The target is a DUF985 domain-containing protein from Synechococcales.

Target sequence: MQRADGQARSALTVILFLLPGGAVSRWHRVAGADESWHFIGGDPLELLQLSPEGGEPHRQRLGFSPQDPALLPVAVVPAGWWQAARSLGAWSLVSCCVGPGFSFDDFSLLADHDPATHPAGALPAWL

Starting minibinder sequence: GKKKIDAKLESLRMYDEGGKQYLEIDAKTEDGEEITVLFNRPNSDDEAGYIYLKFSGSSELLFVDPKEKKPKKRLIIMIHPEDQNKVEIFYEN

Co-folded model of the target and the binder:
């Protein structure tokens, strides 16, 4: 498909993502594409989302349990928003879908940016 | 340093055994080397968890206990179903 900026991408790309306890998915963003996270199994995953303009990061726990209604199995990170994650236990397995499809041309790690330009709320533990 | 292993997925299984939950990834490198990554979920906070990485003919225990001397950024795994089930295994020492 062709994006509004004229670049070609697949309509959708999908990964399975396994994050063990103690590992961090560092602050990153995907320009021009939304990313959905779908819980599959293991312990709940904490997902952080941060506006490109900064502010208080949104935190949510991805999971699925009848005993904990605060766990929702799906979240969507809007295009260009910063995102980070960690497992809240031994390991978490999720699916991550990016639409329009993922290209490294759209990917940025915040740690690769000048620290003086980091948005407010970019918690250092996920850099 | 960082290490990366590229492989193709042979199986991904979640199963219960002995009252514990396991996640097992079996994959094969382009050179034909077999890789197993095995995770458990401990039944309690006091029980040791582990992450186990096995190459053909050798093994390495990467993660023993979340409350002990384990590096918290040791392992990330990505599986790409739309790219012939490519598996990327990333280590940090």
């Amino acid at each position: 498909m062709q994006r509004a900026d004229g670049q070609a991408r697949s309509a959708l790309t999908v990964i399975l993502f396994l994050l063990p306890g103690g590992a961090v998915s560092r602050w990153h963003r995907v320009a021009g594409a939304d990313e959905s996270w779908h819980f599959i199994g293991g312990d709940p995953l904490e997902l952080l989302q941060l506006s490109p303009e900064g502010g208080e990061p949104h935190r949510q726990r991805l999971g699925f349990s009848p005993q904990d209604p605060a766990l929702l199995p799906v979240a969507v990170v809007p295009a260009g928003w910063w995102q980070a994650a960690r497992s809240l236990g031994a390991w978490s397995l999720v699916s991550c879908c990016v639409g329009p499809g993922f290209s490294f041309d759209d990917f940025s790690l915040l740690a690769d940016h000048d620290p003086a330009t980091h948005p407010a709320g970019a918690l250092p533990a996920w850099l | 340093g960082k290490k990366k292993i590229d492989a193709k997925l042979e199986s991904l299984r979640m199963y219960d055994e002995g009252g514990k939950q396991y996640l097992e990834i079996d994959a094969k490198t382009e050179d034909g080397e077999e890789i197993t990554v095995l995770f458990n979920r401990p039944n309690s906070d006091d029980e040791a968890g582990y992450i186990y990485l096995k190459f053909s003919g050798s093994s390495e225990l990467l993660f023993v206990d979340p409350k002990e001397k384990k590096p918290k950024k040791r392992l990330i795994i990505m599986i790409h179903p739309e790219d012939q089930n490519k598996v990327e295994i990333f280590y940090e020492n």

All structures and binding effects described here are computed rather than measured, and they may be mistaken.

## Step 1: L75I and I77A

Both edits lay in the binder's sixth strand. L75 only grazed target P20 and A23, whereas I77 rested against target L18 and hydrogen-bonded to it, backbone to backbone. Predicted affinity fell, and the variant could not be placed reliably on the target. Alanine may have left L18 poorly covered, although L75I could also have contributed.

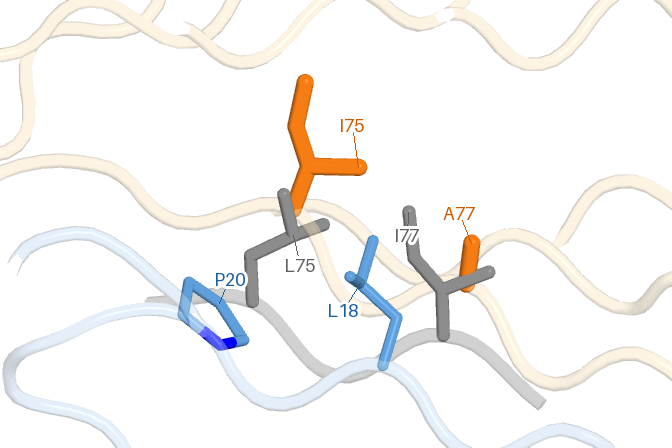
Binder edits I77A and L75I near target L18 and P20, with old side chains in gray, new ones in orange and target residues in blue. Throughout, dashed lines are the polar contacts of just the one model drawn; a bond that most other predictions lack is treated as absent in the text.

## Step 2: I79Y and P81L

Further along that strand, binder I79 made side-chain contact and a backbone hydrogen bond with target L16. In the following loop, P81 touched target I15. The variant was a much poorer predicted binder, with no dependable pose. Tyrosine's hydroxyl may have suited these nonpolar surroundings badly, or losing proline may have loosened the loop.

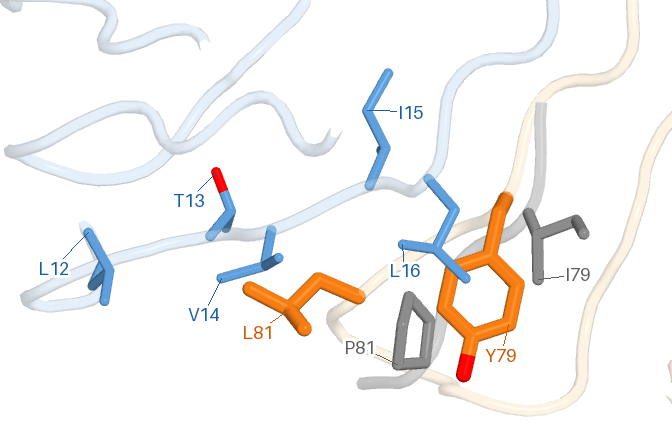
I79Y and P81L, overlaid on the earlier pose beside target residues L12 to L16.

## Step 3: K69P and I79P

Binder K69 sat in a loop without lasting target contact, while I79 paired with target L16. Putting proline at both sites was expected to hurt severely, and the binding position became uncertain. Proline lacks a backbone amide hydrogen and fits poorly in strands, making I79P the likelier cause.

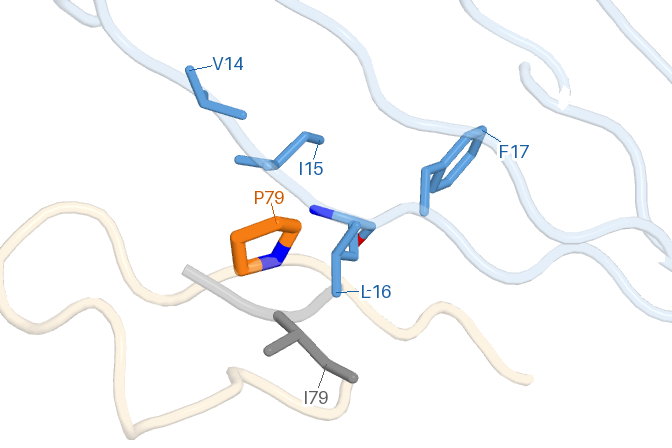
I79P, overlaid on the earlier pose near target V14, I15, L16 and F17.

## Step 4: L75V and I77R

These edits replaced binder L75, at the fringe of target P20 and A23, and I77, the partner of target L18. Predicted affinity dropped sharply, and no clear binding arrangement emerged. Arginine probably brought a charge where a hydrophobic side chain was needed, though its effect was not separated from the valine's.

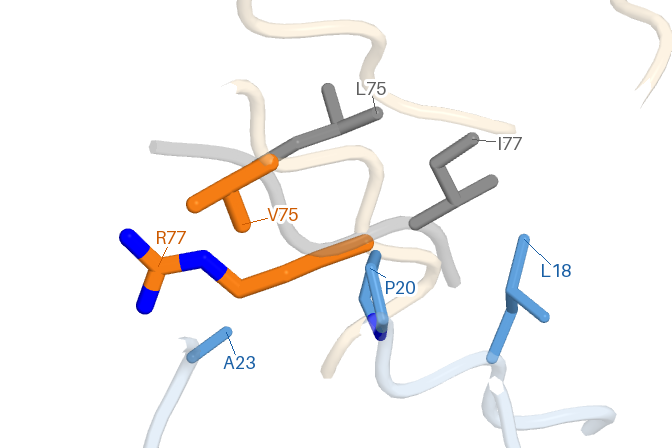
I77R and L75V with target L18, P20 and A23.

## Step 5: L23F and P81E

Binder L23, in the second strand, lay against target L18 and W91, and loop residue P81 met target I15. The result was a far poorer predicted binder whose placement was unreliable. Phenylalanine might have crowded the space at position 23, or glutamate might have been an unsuitable neighbor for nonpolar I15.

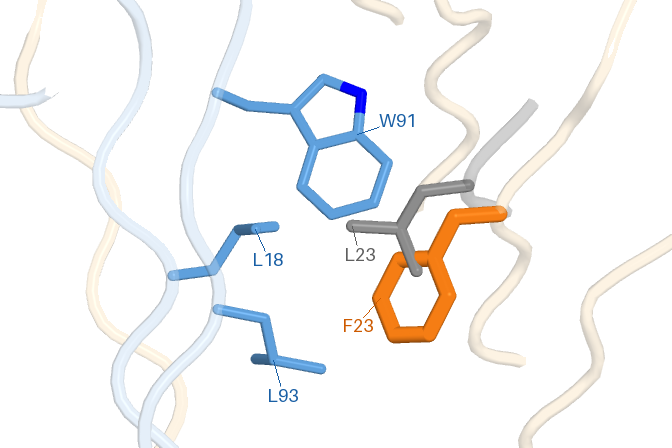
L23F beside target L18, W91 and L93.

## Step 6: M78R and I79L

Binder M78 covered target I15 and F17, and its neighbor I79 engaged target L16. Together, the edits lowered predicted affinity and left the pose unresolved. Leucine favors strands less than isoleucine does, and arginine adds a charge, but neither edit could be singled out as the cause.

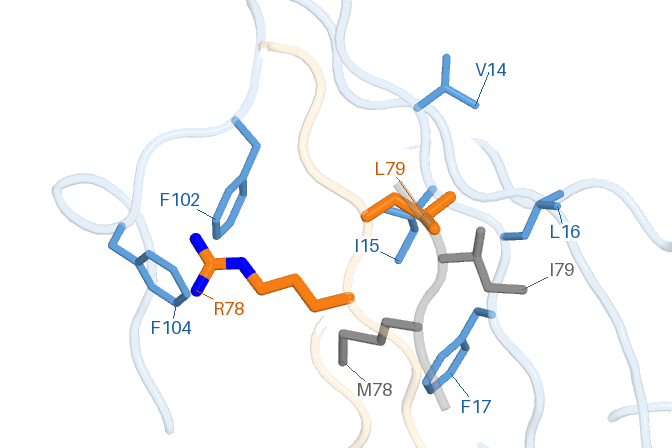
M78R and I79L, overlaid on the earlier pose near target V14 to F17, F102 and F104.

## Step 7: M14I and A48P

In the binder's first strand, M14 leaned on target W91, while loop residue A48 made no consistent contact. Predicted affinity was essentially unchanged, and the edits were not kept. Neither new residue held a steady contact, and binder P81 lost touch with target I15. The contacts made by M14 and P81 therefore seemed dispensable in this variant.

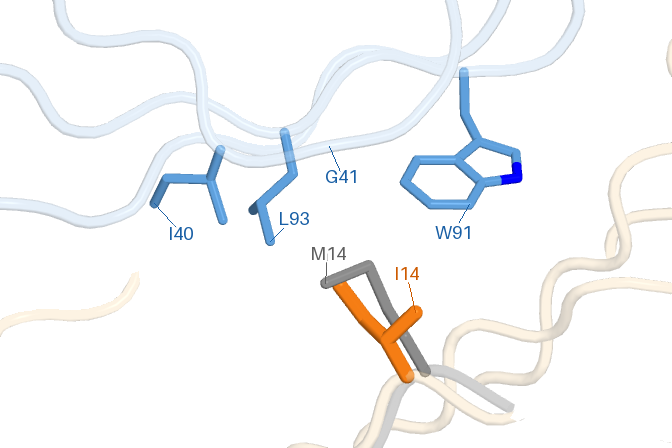
M14I near target I40, G41, W91 and L93.

## Step 8: Q21K

Q21, in the binder's second strand, only brushed target G42 and W91. Lysine here made a poorer predicted binder, without a trustworthy pose. Such faint original contacts did not explain the loss, but the single edit showed that a peripheral position could matter.

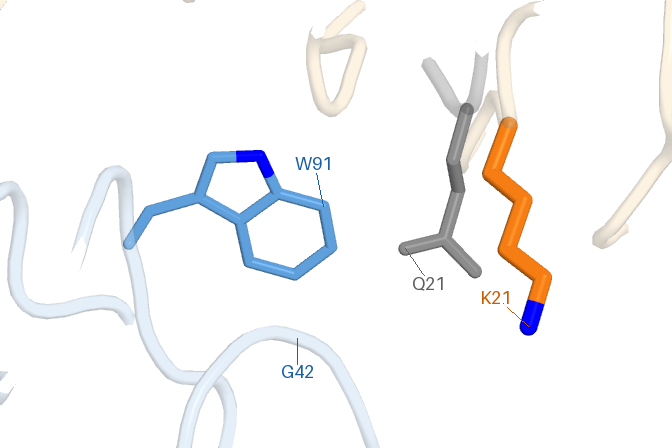
Q21K beside target G42 and W91.

## Step 9: L12K

Binder L12, in the first strand, just reached target L16. The edit was expected to hurt, and the complex could no longer be modelled with confidence. Leucine may have contributed to a hydrophobic interface edge, or to the binder's own fold, in a way that a polar side chain could not.

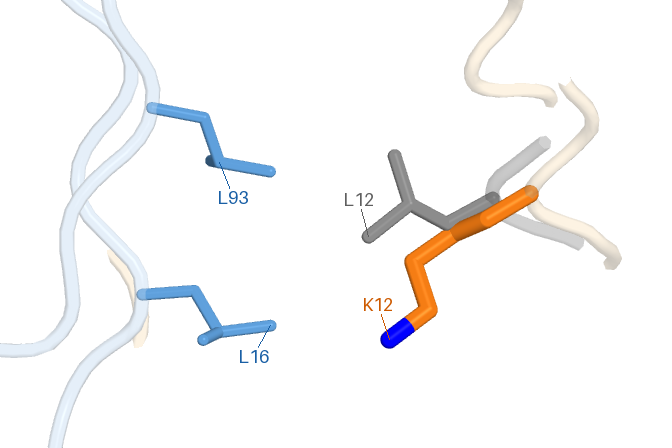
L12K, overlaid on the earlier pose near target L16 and L93.

## Step 10: K72G and I76P

Binder loop residue K72 had no persistent partner on the target, while I76, in the sixth strand, touched target F17 and L19. Predicted affinity declined. P76 kept both contacts, G72 made no steady ones, and binder E82 even gained a hydrogen bond to the backbone of target V14. The cost may have come from proline straining the strand or glycine loosening the loop.

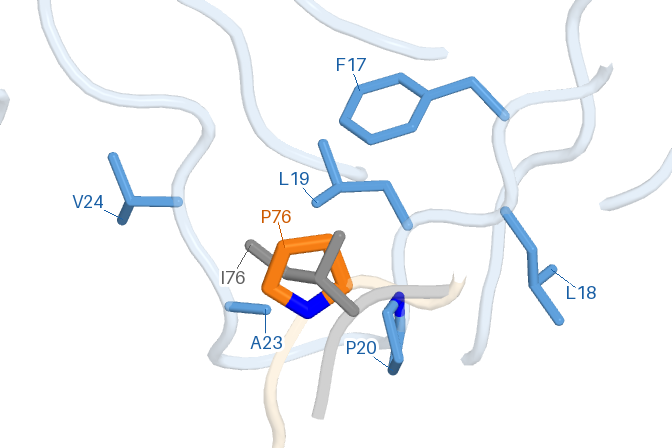
I76P with target F17, L18, L19, P20, A23 and V24.

## Step 11: F63W and L75A

F63, in the binder's fifth strand, made no regular target contact, and L75 skimmed target P20 and A23. This pair gave a poorer predicted binder. Both positions kept the same relation to the target, although binder P81 lost its contact with target I15. These small differences offered little explanation, and altered packing within the binder was another possibility.

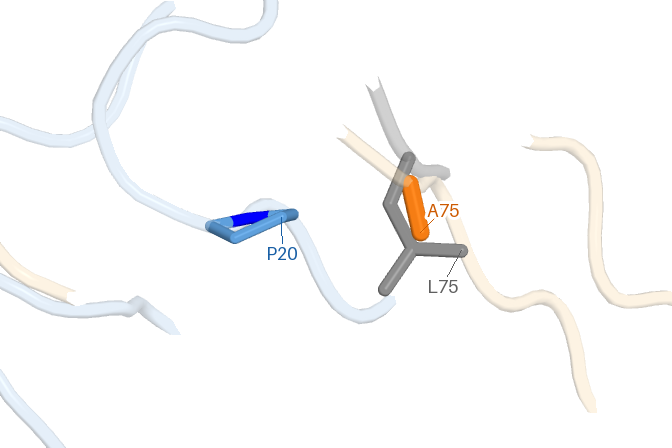
L75A next to target P20.

## Step 12: K73E and I77N

These edits reversed the charge of K73, a binder loop residue with no stable target contact, and replaced I77, which paired with target L18. A large fall in predicted affinity followed, with no credible pose. Alanine, arginine and asparagine at position 77 had now all accompanied losses. This suggested a need for a sizable hydrophobic residue, though each had come with a second edit.

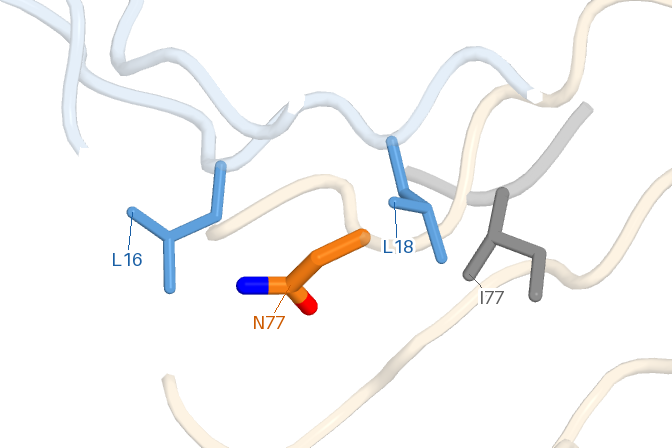
I77N, overlaid on the earlier pose beside target L16 and L18.

## Step 13: F39A

F39, in the binder's third strand, spread its ring across target L18, P20 and W91. With alanine there, predicted affinity rose, and the variant became the best design so far. A39 retained only the W91 contact. The ring may have been too bulky for the two surfaces to settle together, a reminder that a side chain can touch a target extensively and still fit poorly.

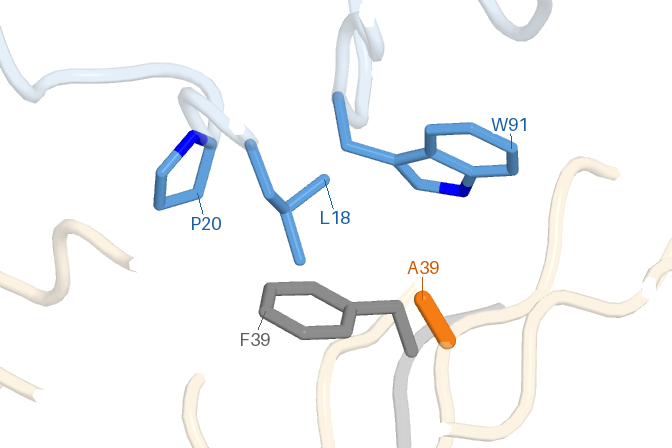
F39A with target L18, P20 and W91.

## Step 14: R74F and I79F

In the design carrying F39A, binder loop residue R74 lightly touched target V24 and R26, and I79 was still paired with target L16. The double edit produced a better predicted binder, and both phenylalanines were carried forward.

The pose shifted. F74 lay against target F17 and L19, while F79 contacted target V14, I15 and L16 and now made its backbone hydrogen bond with V14. Binder I77 let go of target L18, and L75 left target P20. Elsewhere, binder M14 reached target I40, binder I51 met target L18, and binder K72 met target A23.

The sixth strand appeared to have slid by two residues along the target's strand, with an aromatic ring covering hydrophobic surface near each end. Removing R74 from the vicinity of target R26 may also have eased charge repulsion. Neither edit was tried alone, so the credit belonged to the pair.

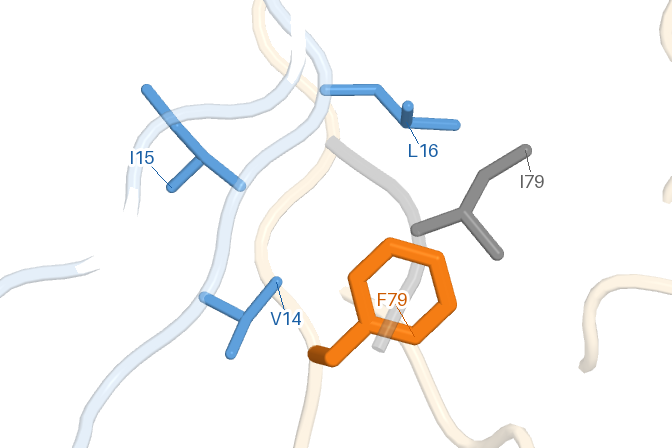
I79F near target V14, I15 and L16, with the old binder overlaid on the new pose.

## Step 15: M78R

In the shifted pose, binder M78 rested on target I15. Arginine left predicted affinity about where it was, so methionine stayed. R78 maintained the contact, presumably through the nonpolar stem of its side chain. This cast some suspicion on I79L in step 6, although the pose had changed since then.

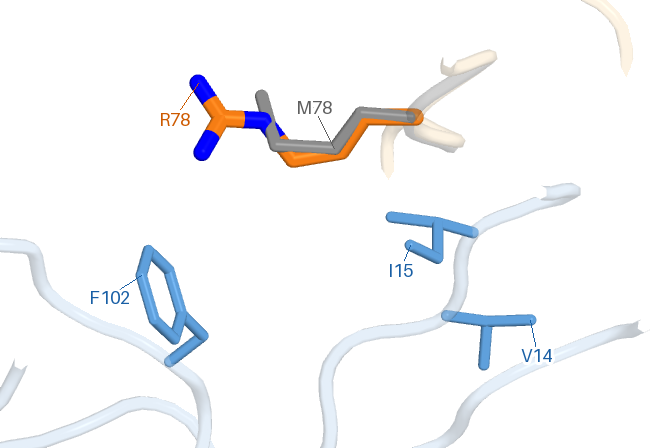
M78R near target V14, I15 and F102.

## Step 16: P42N and F63L

Neither binder P42, in a loop, nor F63, in the fifth strand, was in steady contact with the target. The edits were expected to help, and both joined the best design so far. N42 and L63 also stayed clear of the target, so direct contacts did not account for the gain. An indirect effect on the binder's shape was plausible, since position 42 directly followed the interface residue R41.

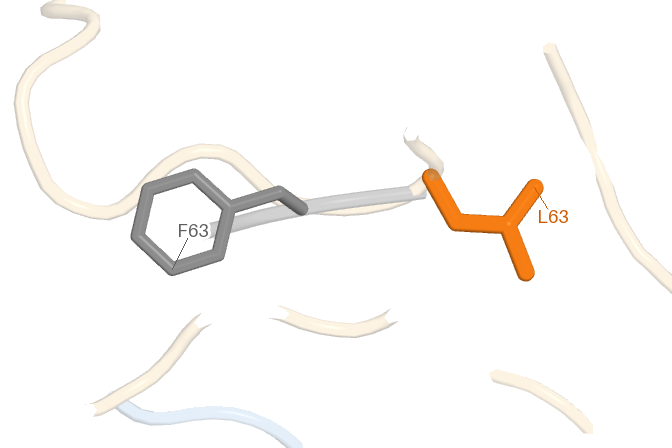
F63L, with the old binder overlaid on the new pose and no target residue close enough to be drawn.

## Step 17: E34P and E47K

These edits removed two binder glutamates that lacked lasting target contacts, E34 in the third strand and E47 in a loop. Predicted affinity went down. P34 stayed out of contact, K47 reached target L88 and G89, and binder I51 replaced M14 in touching target W91. Proline may have disturbed the strand, or the rearranged contacts may have fitted less well.

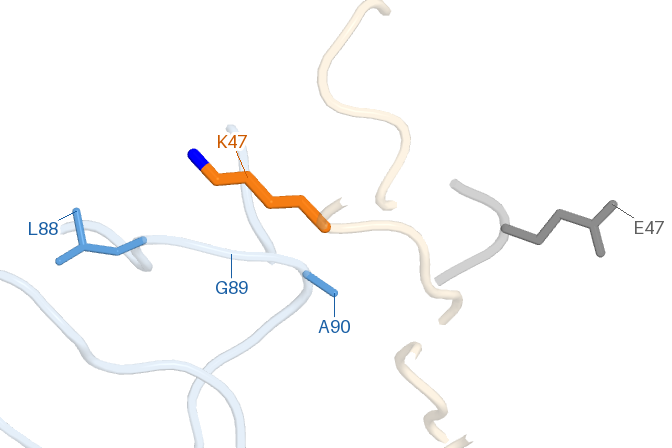
E47K near target L88, G89 and A90, with the old binder overlaid on the new pose.

## Step 18: K72S

Binder K72 now lay along the target loop at G22 and A23. Serine made the design a poorer predicted binder. S72 touched target P20 and A23 and formed a hydrogen bond to the backbone of target G21. That bond, probably in competition with water, apparently did not make up for losing lysine's long side chain or its charge.

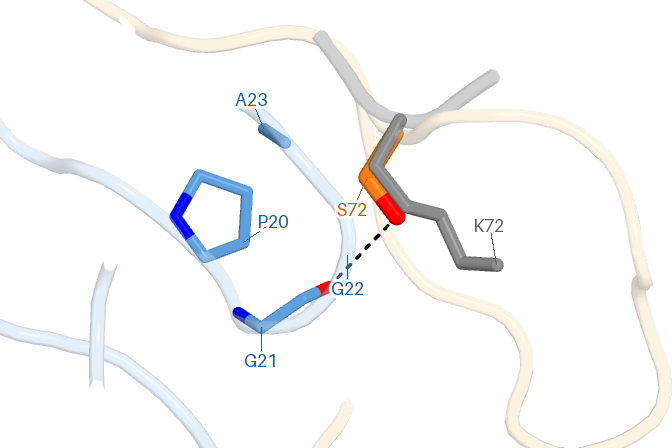
K72S beside target P20, G21, G22 and A23.

## Step 19: L12S

Binder L12 made glancing contact with target L16 and L93. Predicted affinity fell with serine, which had no steady target contact. Together with L12K in step 9, this suggested that position 12 was better left hydrophobic, whether for the interface or for the fold.

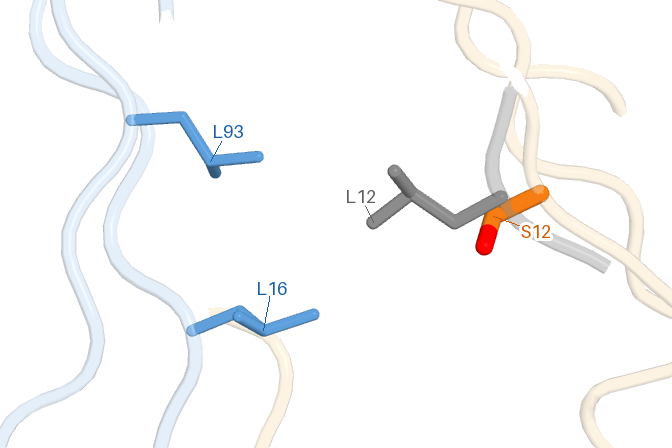
L12S near target L16 and L93.

## The final design

The best design overall came from step 16 and carried F39A, P42N, F63L, R74F and I79F. It was a far better predicted binder than the starting design, with a confidently modelled interface.

Final sequence: GKKKIDAKLESLRMYDEGGKQYLEIDAKTEDGEEITVLANRNNSDDEAGYIYLKFSGSSELLLVDPKEKKPKKFLIIMFHPEDQNKVEIFYEN

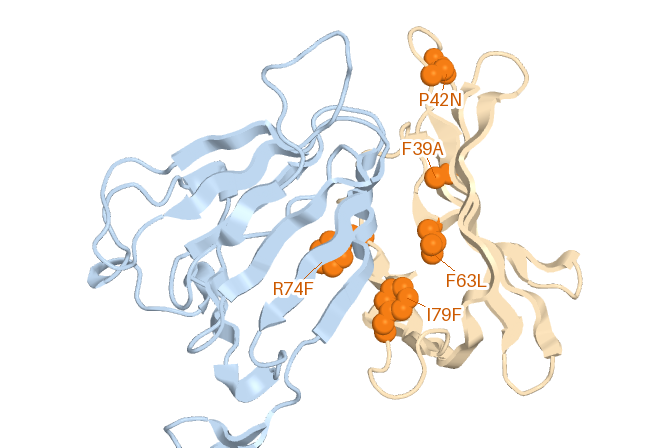
The final complex, with the target in pale blue, the binder in pale orange and side chains that differ from the start as orange spheres.

## What this target wants

The predictions favored a binder strand running antiparallel to the target's hydrophobic strand from V14 to L19. In the final design, binder L75, I77 and F79 formed backbone hydrogen bonds with target L18, L16 and V14, respectively, and covered those residues with nonpolar side chains. Binder I76 met target I15 and F17, and F74 lay over target F17 and L19. Phenylalanines at 74 and 79 were favored as a pair, while position 78 accepted methionine or arginine against target I15.

A second patch centered on target W91, which was surrounded by binder M14, L23, A39 and R41 and hydrogen-bonded to the backbone of binder N40. Here the predictions favored a small residue at 39. Binder R41 also formed a salt bridge with target D43, and binder I51 and V64 covered target P20, though these positions were never varied. At the edges, leucine was preferred at binder position 12, glutamine over lysine at 21, and lysine over serine at 72.

The predictions argued against proline in the pairing strand and against small or polar residues at 77, although that evidence came from paired edits in the earlier pose. They also discouraged judging an edit by its added contacts, since a new hydrogen bond could accompany a fall in predicted affinity and trimming a large ring could raise it.